# Side-chain preferences at an antibody interface with an acyl-CoA-binding protein

## The starting complex

The starting design was an antibody Fv that lay across several helices and loops of an acyl-CoA-binding protein from Thiomicrorhabdus. All structures and binding effects described here come from prediction rather than measurement. Residues are numbered sequentially along each chain, with HC and LC marking the antibody's heavy and light chains.

Target sequence: MSTPEPQNLSEALELYNDLYALTSQTQGFPYAEECLLSALYRQATIGDCIGSRPSRKEYFERHKFDVWHELKGMPQEDAEVLFIQELMRVNQELTQTIETTAA

Starting design: VH: EVQLVESGPALVKPTQTLTLTCSFSGFPISTSGLYFSWIRQPPGKALEWLALIDGDDDEEYITYSSSLKTRLTISKDTSKSQVVLTMTNMDPVDTATYYCARFLYRVISATLSIDLWGRGTLVTVSS VL: QPVLTQPPSASGTPGQRVTISCSGSSSNIWDLDYSWYQQVPGTAPKLLIYGFTKRASGVPDRFSGSKSATSASLAISGLQSEDEADYYCAAAHQRDGPVYVFGGGTKLTVL

The two are predicted to dock like this:
């Protein structure tokens, strides 16, 4: 049974939260994909990166901020489309990983 | 020309401290996304990563191989375009070619890889 | 730290396709970022593949990387005699700051 594609950012966020909860019971959410999805969501909802860059001691938060900064100039509508596309790619990859590990 | 050059002693006695210097040219040490590292390779054996230091001037970030961290110190001198590795209490099993390396970190993809290697310098530990 | 396992050797004849596998000991492959290096005997290694699948600048497209649920693979198509070398996978473990690890290496012989 395949997951239907979200039609908007609100539906996509619900799917993301479900995947995050599911992966926290197994291997955790993939690092690079979490950083990119976080940045795309902020670009879609806020626009270009604002605020202060986290310190090096906050390595993960700093990375998420740096990815968002790299998206400067991306229109919010485009960021929403890319968030949904990336989320569906990650969902497919997680589904394949769970099936392979269980087999 | 962009390059990394290792320098240091070719022969070290057991228990002595090894100091290796990597000199680099053709790029600013503080370029965003760069880290500098030491890797070693015993003759006929696998590559082993030792330590990593970022090039950024505002705050130092250092990581070490967990198995060797009590023996290793990595530091940088941005004014001289150098990175220095110190390894204490050398033993014959530490005989290896020691490489200086430049890591490039790509933010969007969250990828970290060595895009530039030095030629390596052989360090022999023998009494 | 994860342990990366590669076959110690591989072989092929010119024109064939060879695949070298790399698997981690950790169940948490999701925090790893894989790269592949070529080392011709007597020389320093050079980067072939980063981010599981991306070719480094100047690397011929007959070198390709792939990712599965538990491992990474390097494929060399159209095998040539100059491809005889040692091949290393490596992984960066990223979430709490970068540490790096190499596999044990694979000696590729071109018959």
């Amino acid at each position: 049974m395949s997951t239907p594609e979200p039609q908007n950012l609100s539906e996509a966020l619900e799917l993301y939260n479900d995947l995050y909860a599911l992966t926290s019971q197994t291997q955790g959410f993939p690092y690079a994909e979490e950083c990119l999805l976080s940045a795309l969501y902020r670009q879609a909802t806020i626009g270009d990166c604002i605020g202060s860059r986290p310190s090096r001691k906050e390595y993960f938060e700093r990375h998420k901020f740096d990815v968002w900064h790299e998206l400067k100039g991306m229109p919010q509508e485009d960021a929403e489309v890319l968030f949904i596309q990336e989320l569906m790619r990650v969902n497919q990859e997680l589904t394949q990983t769970i099936e392979t590990t269980a087999a | 020309e962009v390059q990394l050059v290792e320098s240091g002693p070719a022969l070290v006695k057991p228990t002595q401290t090894l100091t290796l210097t990597c000199s680099f040219s053709g790029f600013p040490i503080s370029t965003s996304g760069l880290y500098f590292s030491w890797i070693r390779q015993p003759p006929g054996k696998a590559l082993e990563w030792l330590a990593l230091i970022d090039g950024d001037d505002d705050e130092e970030y250092i990581t070490y191989s967990s198995s060797l961290k009590t023996r290793l110190t990595i530091s940088k001198d941005t004014s001289k375009s150098q990175v220095v590795l110190t390894m204490t209490n050398m033993d014959p099993v530490d005989t290896a070619t020691y490489y200086c390396a430049r890591f490039l970190y790509r933010v969007i993809s969250a990828t970290l890889s060595i895009d530039l290697w030095g030629r390596g310098t052989l360090v022999t530990v023998s009494s | 730290q994860p342990v990366l396992t590669q076959p110690p050797s591989a072989s092929g004849t010119p024109g064939q396709r060879v695949t070298i596998s790399c698997s981690g000991s950790s169940s948490n492959i999701w925090d790893l970022d894989y790269s592949w290096y070529q080392q011709v005997p007597g020389t320093a290694p050079k980067l072939l593949i980063y981010g599981f699948t991306k070719r480094a600048s100047g690397v011929p497209d007959r070198f390709s990387g792939s990712k599965s649920a538990t491992s990474a693979s390097l494929a060399i198509s159209g095998l040539q005699s100059e491809d005889e070398a040692d091949y290393y996978c490596a992984a960066a473990h990223q979430r709490d700051g970068p540490v790096y690890v190499f596999g044990g290496g694979t000696k590729l012989t071109v018959l």

In CDR-H2, HC Asp54, Asp56 and Asp58 formed salt bridges with target Arg56, a loop residue. CDR-H3 lay against the helix bearing target His63, Asp66, Val67 and Glu70, and also reached Tyr31 and Ala32. CDR-L1 and CDR-L3 covered the target from Gln27 to Glu34, with CDR-L3 extending to Tyr59. From the framework, LC Lys67 paired with target Glu93, and LC Ala69 rested on target Thr97 and Thr100. Each mutation was made in the best design so far, termed the current lead, and compared with it.

## The light-chain loops and CDR-H2

The first trial changed LC Arg95 to Lys. This CDR-L3 arginine had hydrogen-bonded to the backbone of target Phe29, packed against Tyr31 and formed a salt bridge with Glu34. In silico, the mutation lowered affinity, and the starting design remained the current lead. The variant could not be placed on the target with confidence. Lysine kept the charge, so the flat guanidinium group, which can stack and donate hydrogen bonds at once, probably mattered.

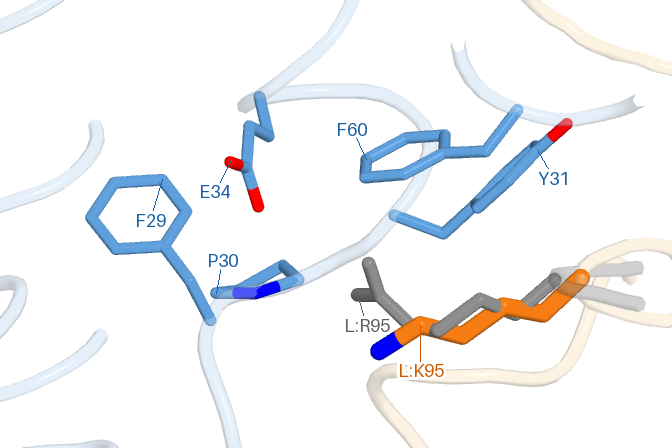
LC Arg95 to Lys, with the old side chain in gray, the new one in orange, and target Phe29, Pro30, Tyr31, Glu34 and Phe60 in blue. Each close-up shows one of several predicted models, with close polar atoms joined by dashes; a bond that most other predictions lack is treated as absent in the text.

The second trial changed HC Tyr61, which lay against target Arg56 from CDR-H2, to Phe. The resulting binder was predicted to be about as tight as the current lead and was not retained. Phenylalanine touched target Arg56 and Tyr59, while LC Asp31 gained a hydrogen bond to the backbone of target Tyr31. The ring appeared sufficient without its hydroxyl.

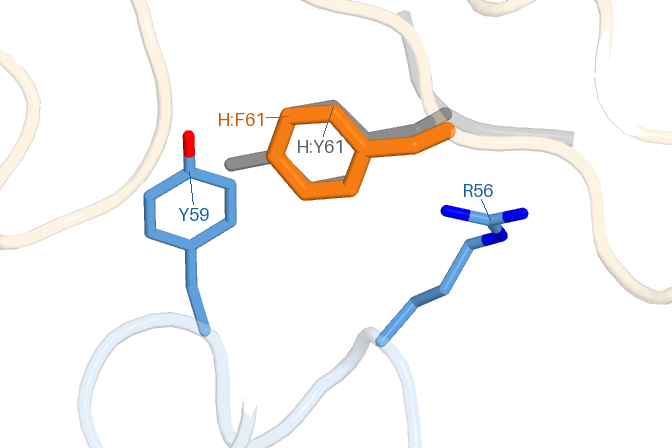
HC Tyr61 to Phe, with target Arg56 and Tyr59.

The third trial changed HC Asp58 to Arg, reversing the charge of a salt-bridge partner of target Arg56. The mutation was expected to leave the strength of the complex essentially unchanged, and the current lead stood. The arginine found no lasting partner, and LC Arg95 lost its salt bridge to target Glu34. Neighboring acidic residues may have been enough to hold target Arg56.

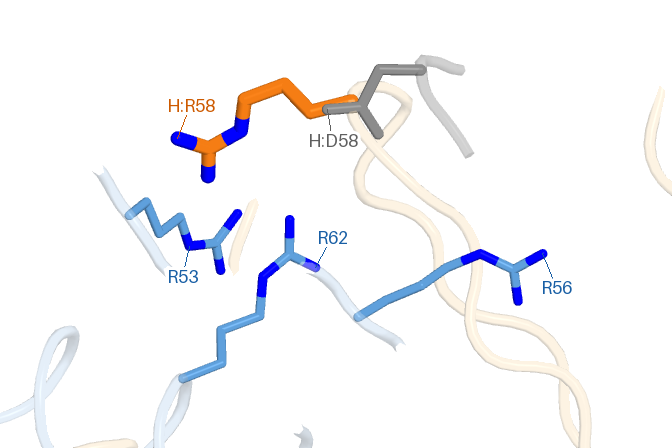
HC Asp58 to Arg, with target Arg53, Arg56 and Arg62.

In the fourth trial, LC Ser27, a CDR-L1 residue that only grazed target Gln27, was changed to Glu. Bearing this substitution, the binder had about the same modelled affinity, so serine was kept. Glutamate made equally marginal contact, consistent with an exposed position at the rim.

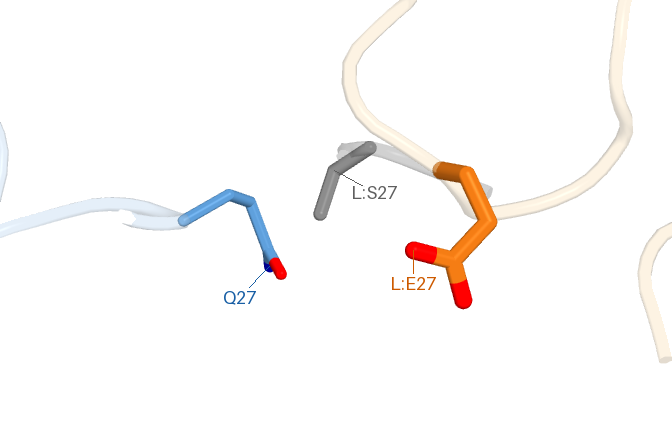
LC Ser27 to Glu, with target Gln27.

## CDR-L3 at target Tyr59

The fifth trial changed LC Pro98, which packed against target Tyr59, to Arg. This was computed to be a strongly affinity-reducing change and was discarded. No reliable binding arrangement emerged. A long, charged side chain may have been hard to accommodate where a compact, nonpolar one had met the aromatic ring.

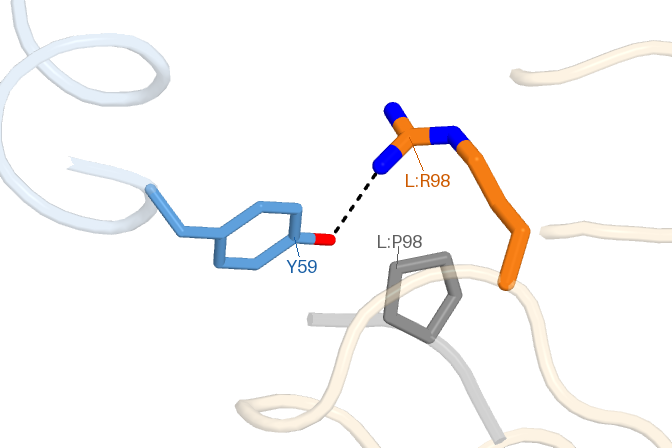
LC Pro98 to Arg, with target Tyr59.

The sixth trial returned to the same contact and changed LC Pro98 to Ile. The complex was predicted to bind more tightly, and this variant became the current lead. Isoleucine preserved the packing on target Tyr59, LC Gln94 now reached that ring too, and LC Trp30 gained contact with target Gly28. A branched hydrocarbon plausibly suited the aromatic surface, and proline's backbone constraint seemed unnecessary.

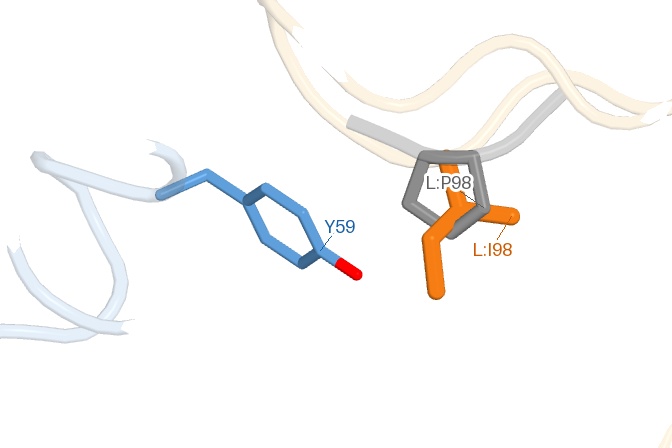
LC Pro98 to Ile, with target Tyr59.

## The heavy-chain loops and CDR-L3

The seventh trial changed HC Leu112, a CDR-H3 residue without persistent target contact, to Phe. In silico, affinity fell, and leucine was kept. Phenylalanine did not engage the target either. LC Asn28 gained packing and a hydrogen bond to the backbone of target Gln27, but HC Val107 lost target Glu70 and LC Trp30 lost target Gly28. The larger ring may have shifted the loops indirectly.

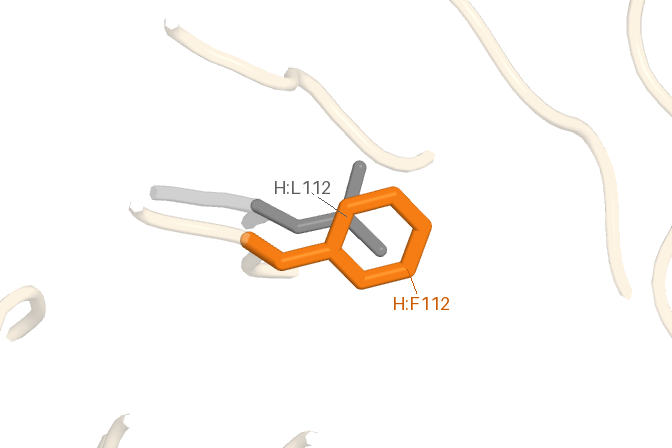
HC Leu112 to Phe, with no target residue near enough to be drawn.

The eighth trial changed HC Asp54, another salt-bridge partner of target Arg56, to Tyr. The resulting binder was predicted to be far looser than the current lead and was set aside. Its position on the target was uncertain. Lost charge, added bulk or both could have been responsible, and the contrast with HC Asp58 suggested that the acidic residues of this loop were not equally important.

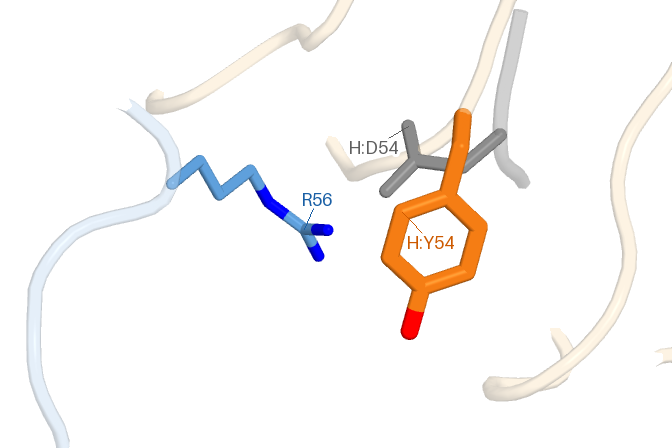
HC Asp54 to Tyr, with the variant superimposed on the earlier design's pose and target Arg56 shown.

The ninth trial changed LC Arg95, the partner of target Phe29, Tyr31 and Glu34, to Met. The mutation was expected to weaken the complex greatly and was not carried forward. No well-defined complex was obtained. Methionine offered a long side chain but neither charge nor a hydrogen-bond donor, suggesting that packing alone could not satisfy this site.

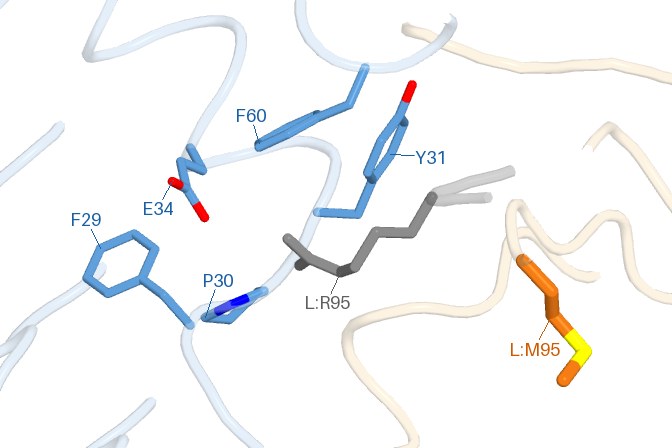
LC Arg95 to Met, with the variant superimposed on the earlier design's pose beside target Phe29, Pro30, Tyr31, Glu34 and Phe60.

The tenth trial changed HC Tyr105 to Leu. In CDR-H3, the tyrosine had both packed against target His63 and hydrogen-bonded to it. Bearing leucine, the binder was predicted to bind far more strongly, and it became the current lead. Leucine kept the packing without the hydrogen bond. Elsewhere, LC Ala69 touched target Thr100, as it had at the start, while LC Trp30 lost target Gly28. A smaller nonpolar side chain may have fitted the histidine better, although these contacts did not account for the size of the gain.

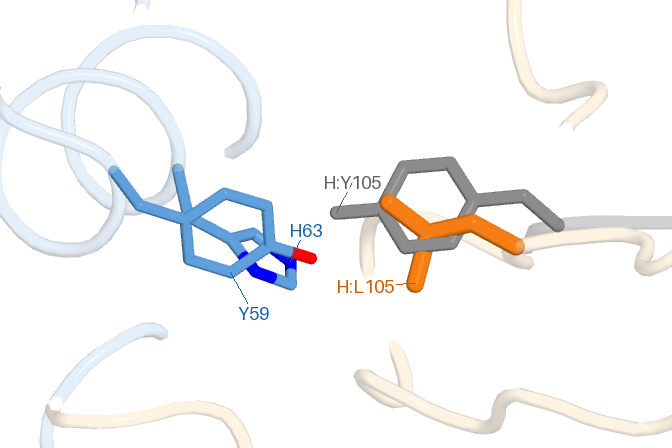
HC Tyr105 to Leu, with target Tyr59 and His63.

## The light chain around target Tyr31

The eleventh trial changed LC His93, a CDR-L3 residue that had no consistent contact with the target, to Asp. This was computed to be an affinity-reducing change, and histidine was retained. Aspartate also stayed clear of the target, but LC Arg95 lost a contact with target Phe60 that was present in the current lead. The added negative charge may have disturbed that arginine or its loop.

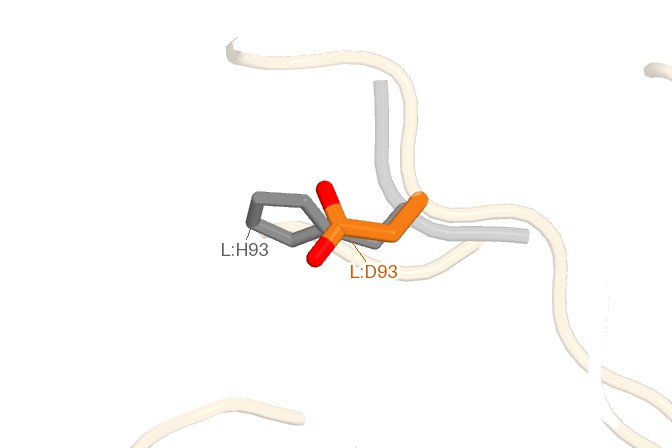
LC His93 to Asp, with no target residue within drawing range.

The twelfth trial changed LC Arg95 to Gln. In the current lead, the arginine engaged target Phe29, Tyr31, Glu34 and Phe60. The modelled complex bound far less tightly, and the mutation was dropped. Glutamine held no stable contact, LC Trp30 lost target Gln27, and LC Asp31 lost its hydrogen bond to the backbone of target Tyr31. Taken with lysine and methionine, this suggested that the site required arginine's combination of reach, charge and planar hydrogen-bonding group.

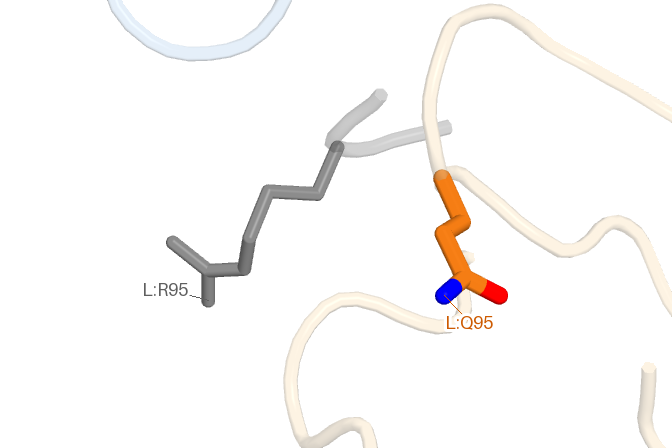
LC Arg95 to Gln, with the previous binder superimposed on the new pose and no target residue near enough to be drawn.

The thirteenth trial changed LC Trp30, which lay against target Gln27, Pro30 and Thr97 from CDR-L1, to Arg. In silico, affinity was little altered, and the current lead was kept. Arginine packed against target Gln27, Pro30 and Leu94 and hydrogen-bonded to the backbone of Gly28, while its own backbone bonded to that of target Tyr31. LC Ala69 lost target Thr100. The new polar contacts may have offset the loss of the aromatic surface.

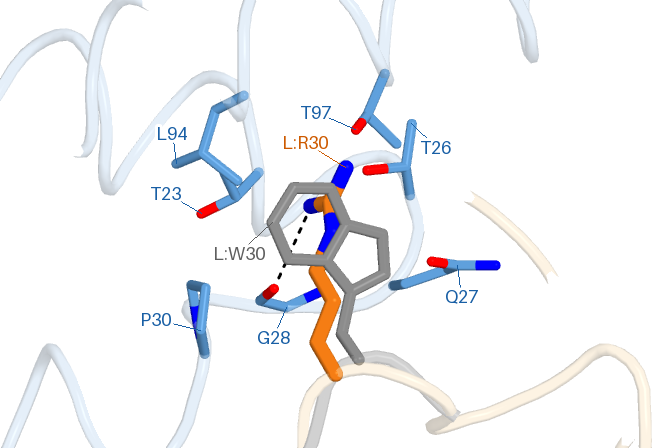
LC Trp30 to Arg, with target residues including Gln27, Gly28, Pro30, Leu94 and Thr97.

The fourteenth trial changed LC Asp31, which hydrogen-bonded to the backbone of target Tyr31, to Glu. The resulting binder was predicted to be about as tight as the current lead and was not adopted. Glutamate merely brushed target Gln27, Gly28, Phe29 and Tyr31. LC Trp30, however, gained a hydrogen bond between its backbone and that of target Tyr31, which perhaps compensated.

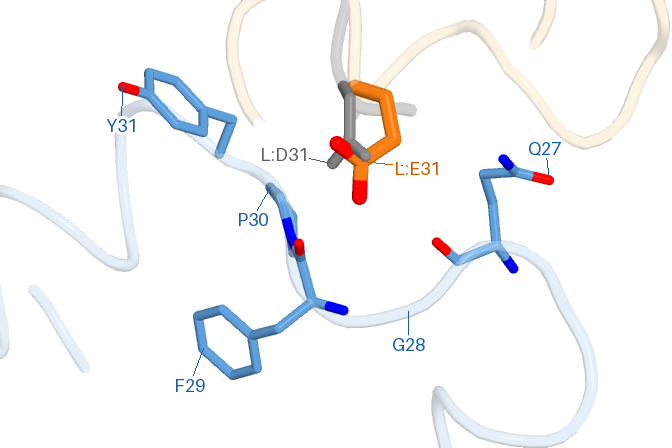
LC Asp31 to Glu, with target Gln27, Gly28, Phe29, Pro30 and Tyr31.

## The resulting complex

The best design overall carried LC Pro98 to Ile and HC Tyr105 to Leu. Its interface was modelled with confidence, and it was predicted to bind far more tightly than the starting design.

Final design: VH: EVQLVESGPALVKPTQTLTLTCSFSGFPISTSGLYFSWIRQPPGKALEWLALIDGDDDEEYITYSSSLKTRLTISKDTSKSQVVLTMTNMDPVDTATYYCARFLLRVISATLSIDLWGRGTLVTVSS VL: QPVLTQPPSASGTPGQRVTISCSGSSSNIWDLDYSWYQQVPGTAPKLLIYGFTKRASGVPDRFSGSKSATSASLAISGLQSEDEADYYCAAAHQRDGIVYVFGGGTKLTVL

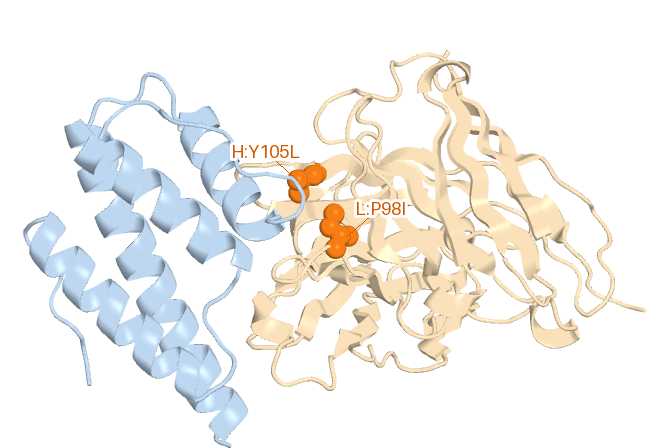
The whole final complex, with the target in pale blue, the binder in pale orange and the mutated side chains, LC Ile98 and HC Leu105, as orange spheres.

The predictions favored a binder that joined charged anchors to nonpolar packing. The target pocket of Phe29, Tyr31, Glu34 and Phe60 called for arginine at LC position 95. Target Arg56 was best served by keeping HC Asp54, accompanied in the final model by salt bridges from the untested HC Asp56 and Glu59 and by an aromatic ring at HC position 61. Target Tyr59 and His63 favored branched aliphatic partners, isoleucine at LC position 98 and leucine at HC position 105.

HC position 58 and LC positions 27, 30 and 31 tolerated the substitutions tried, without predicted gain. The changes to avoid were lysine, methionine or glutamine for LC Arg95, tyrosine for HC Asp54, and arginine at LC position 98. Even away from direct target contact, the predictions disfavored added bulk at HC position 112 and an acidic side chain at LC position 93.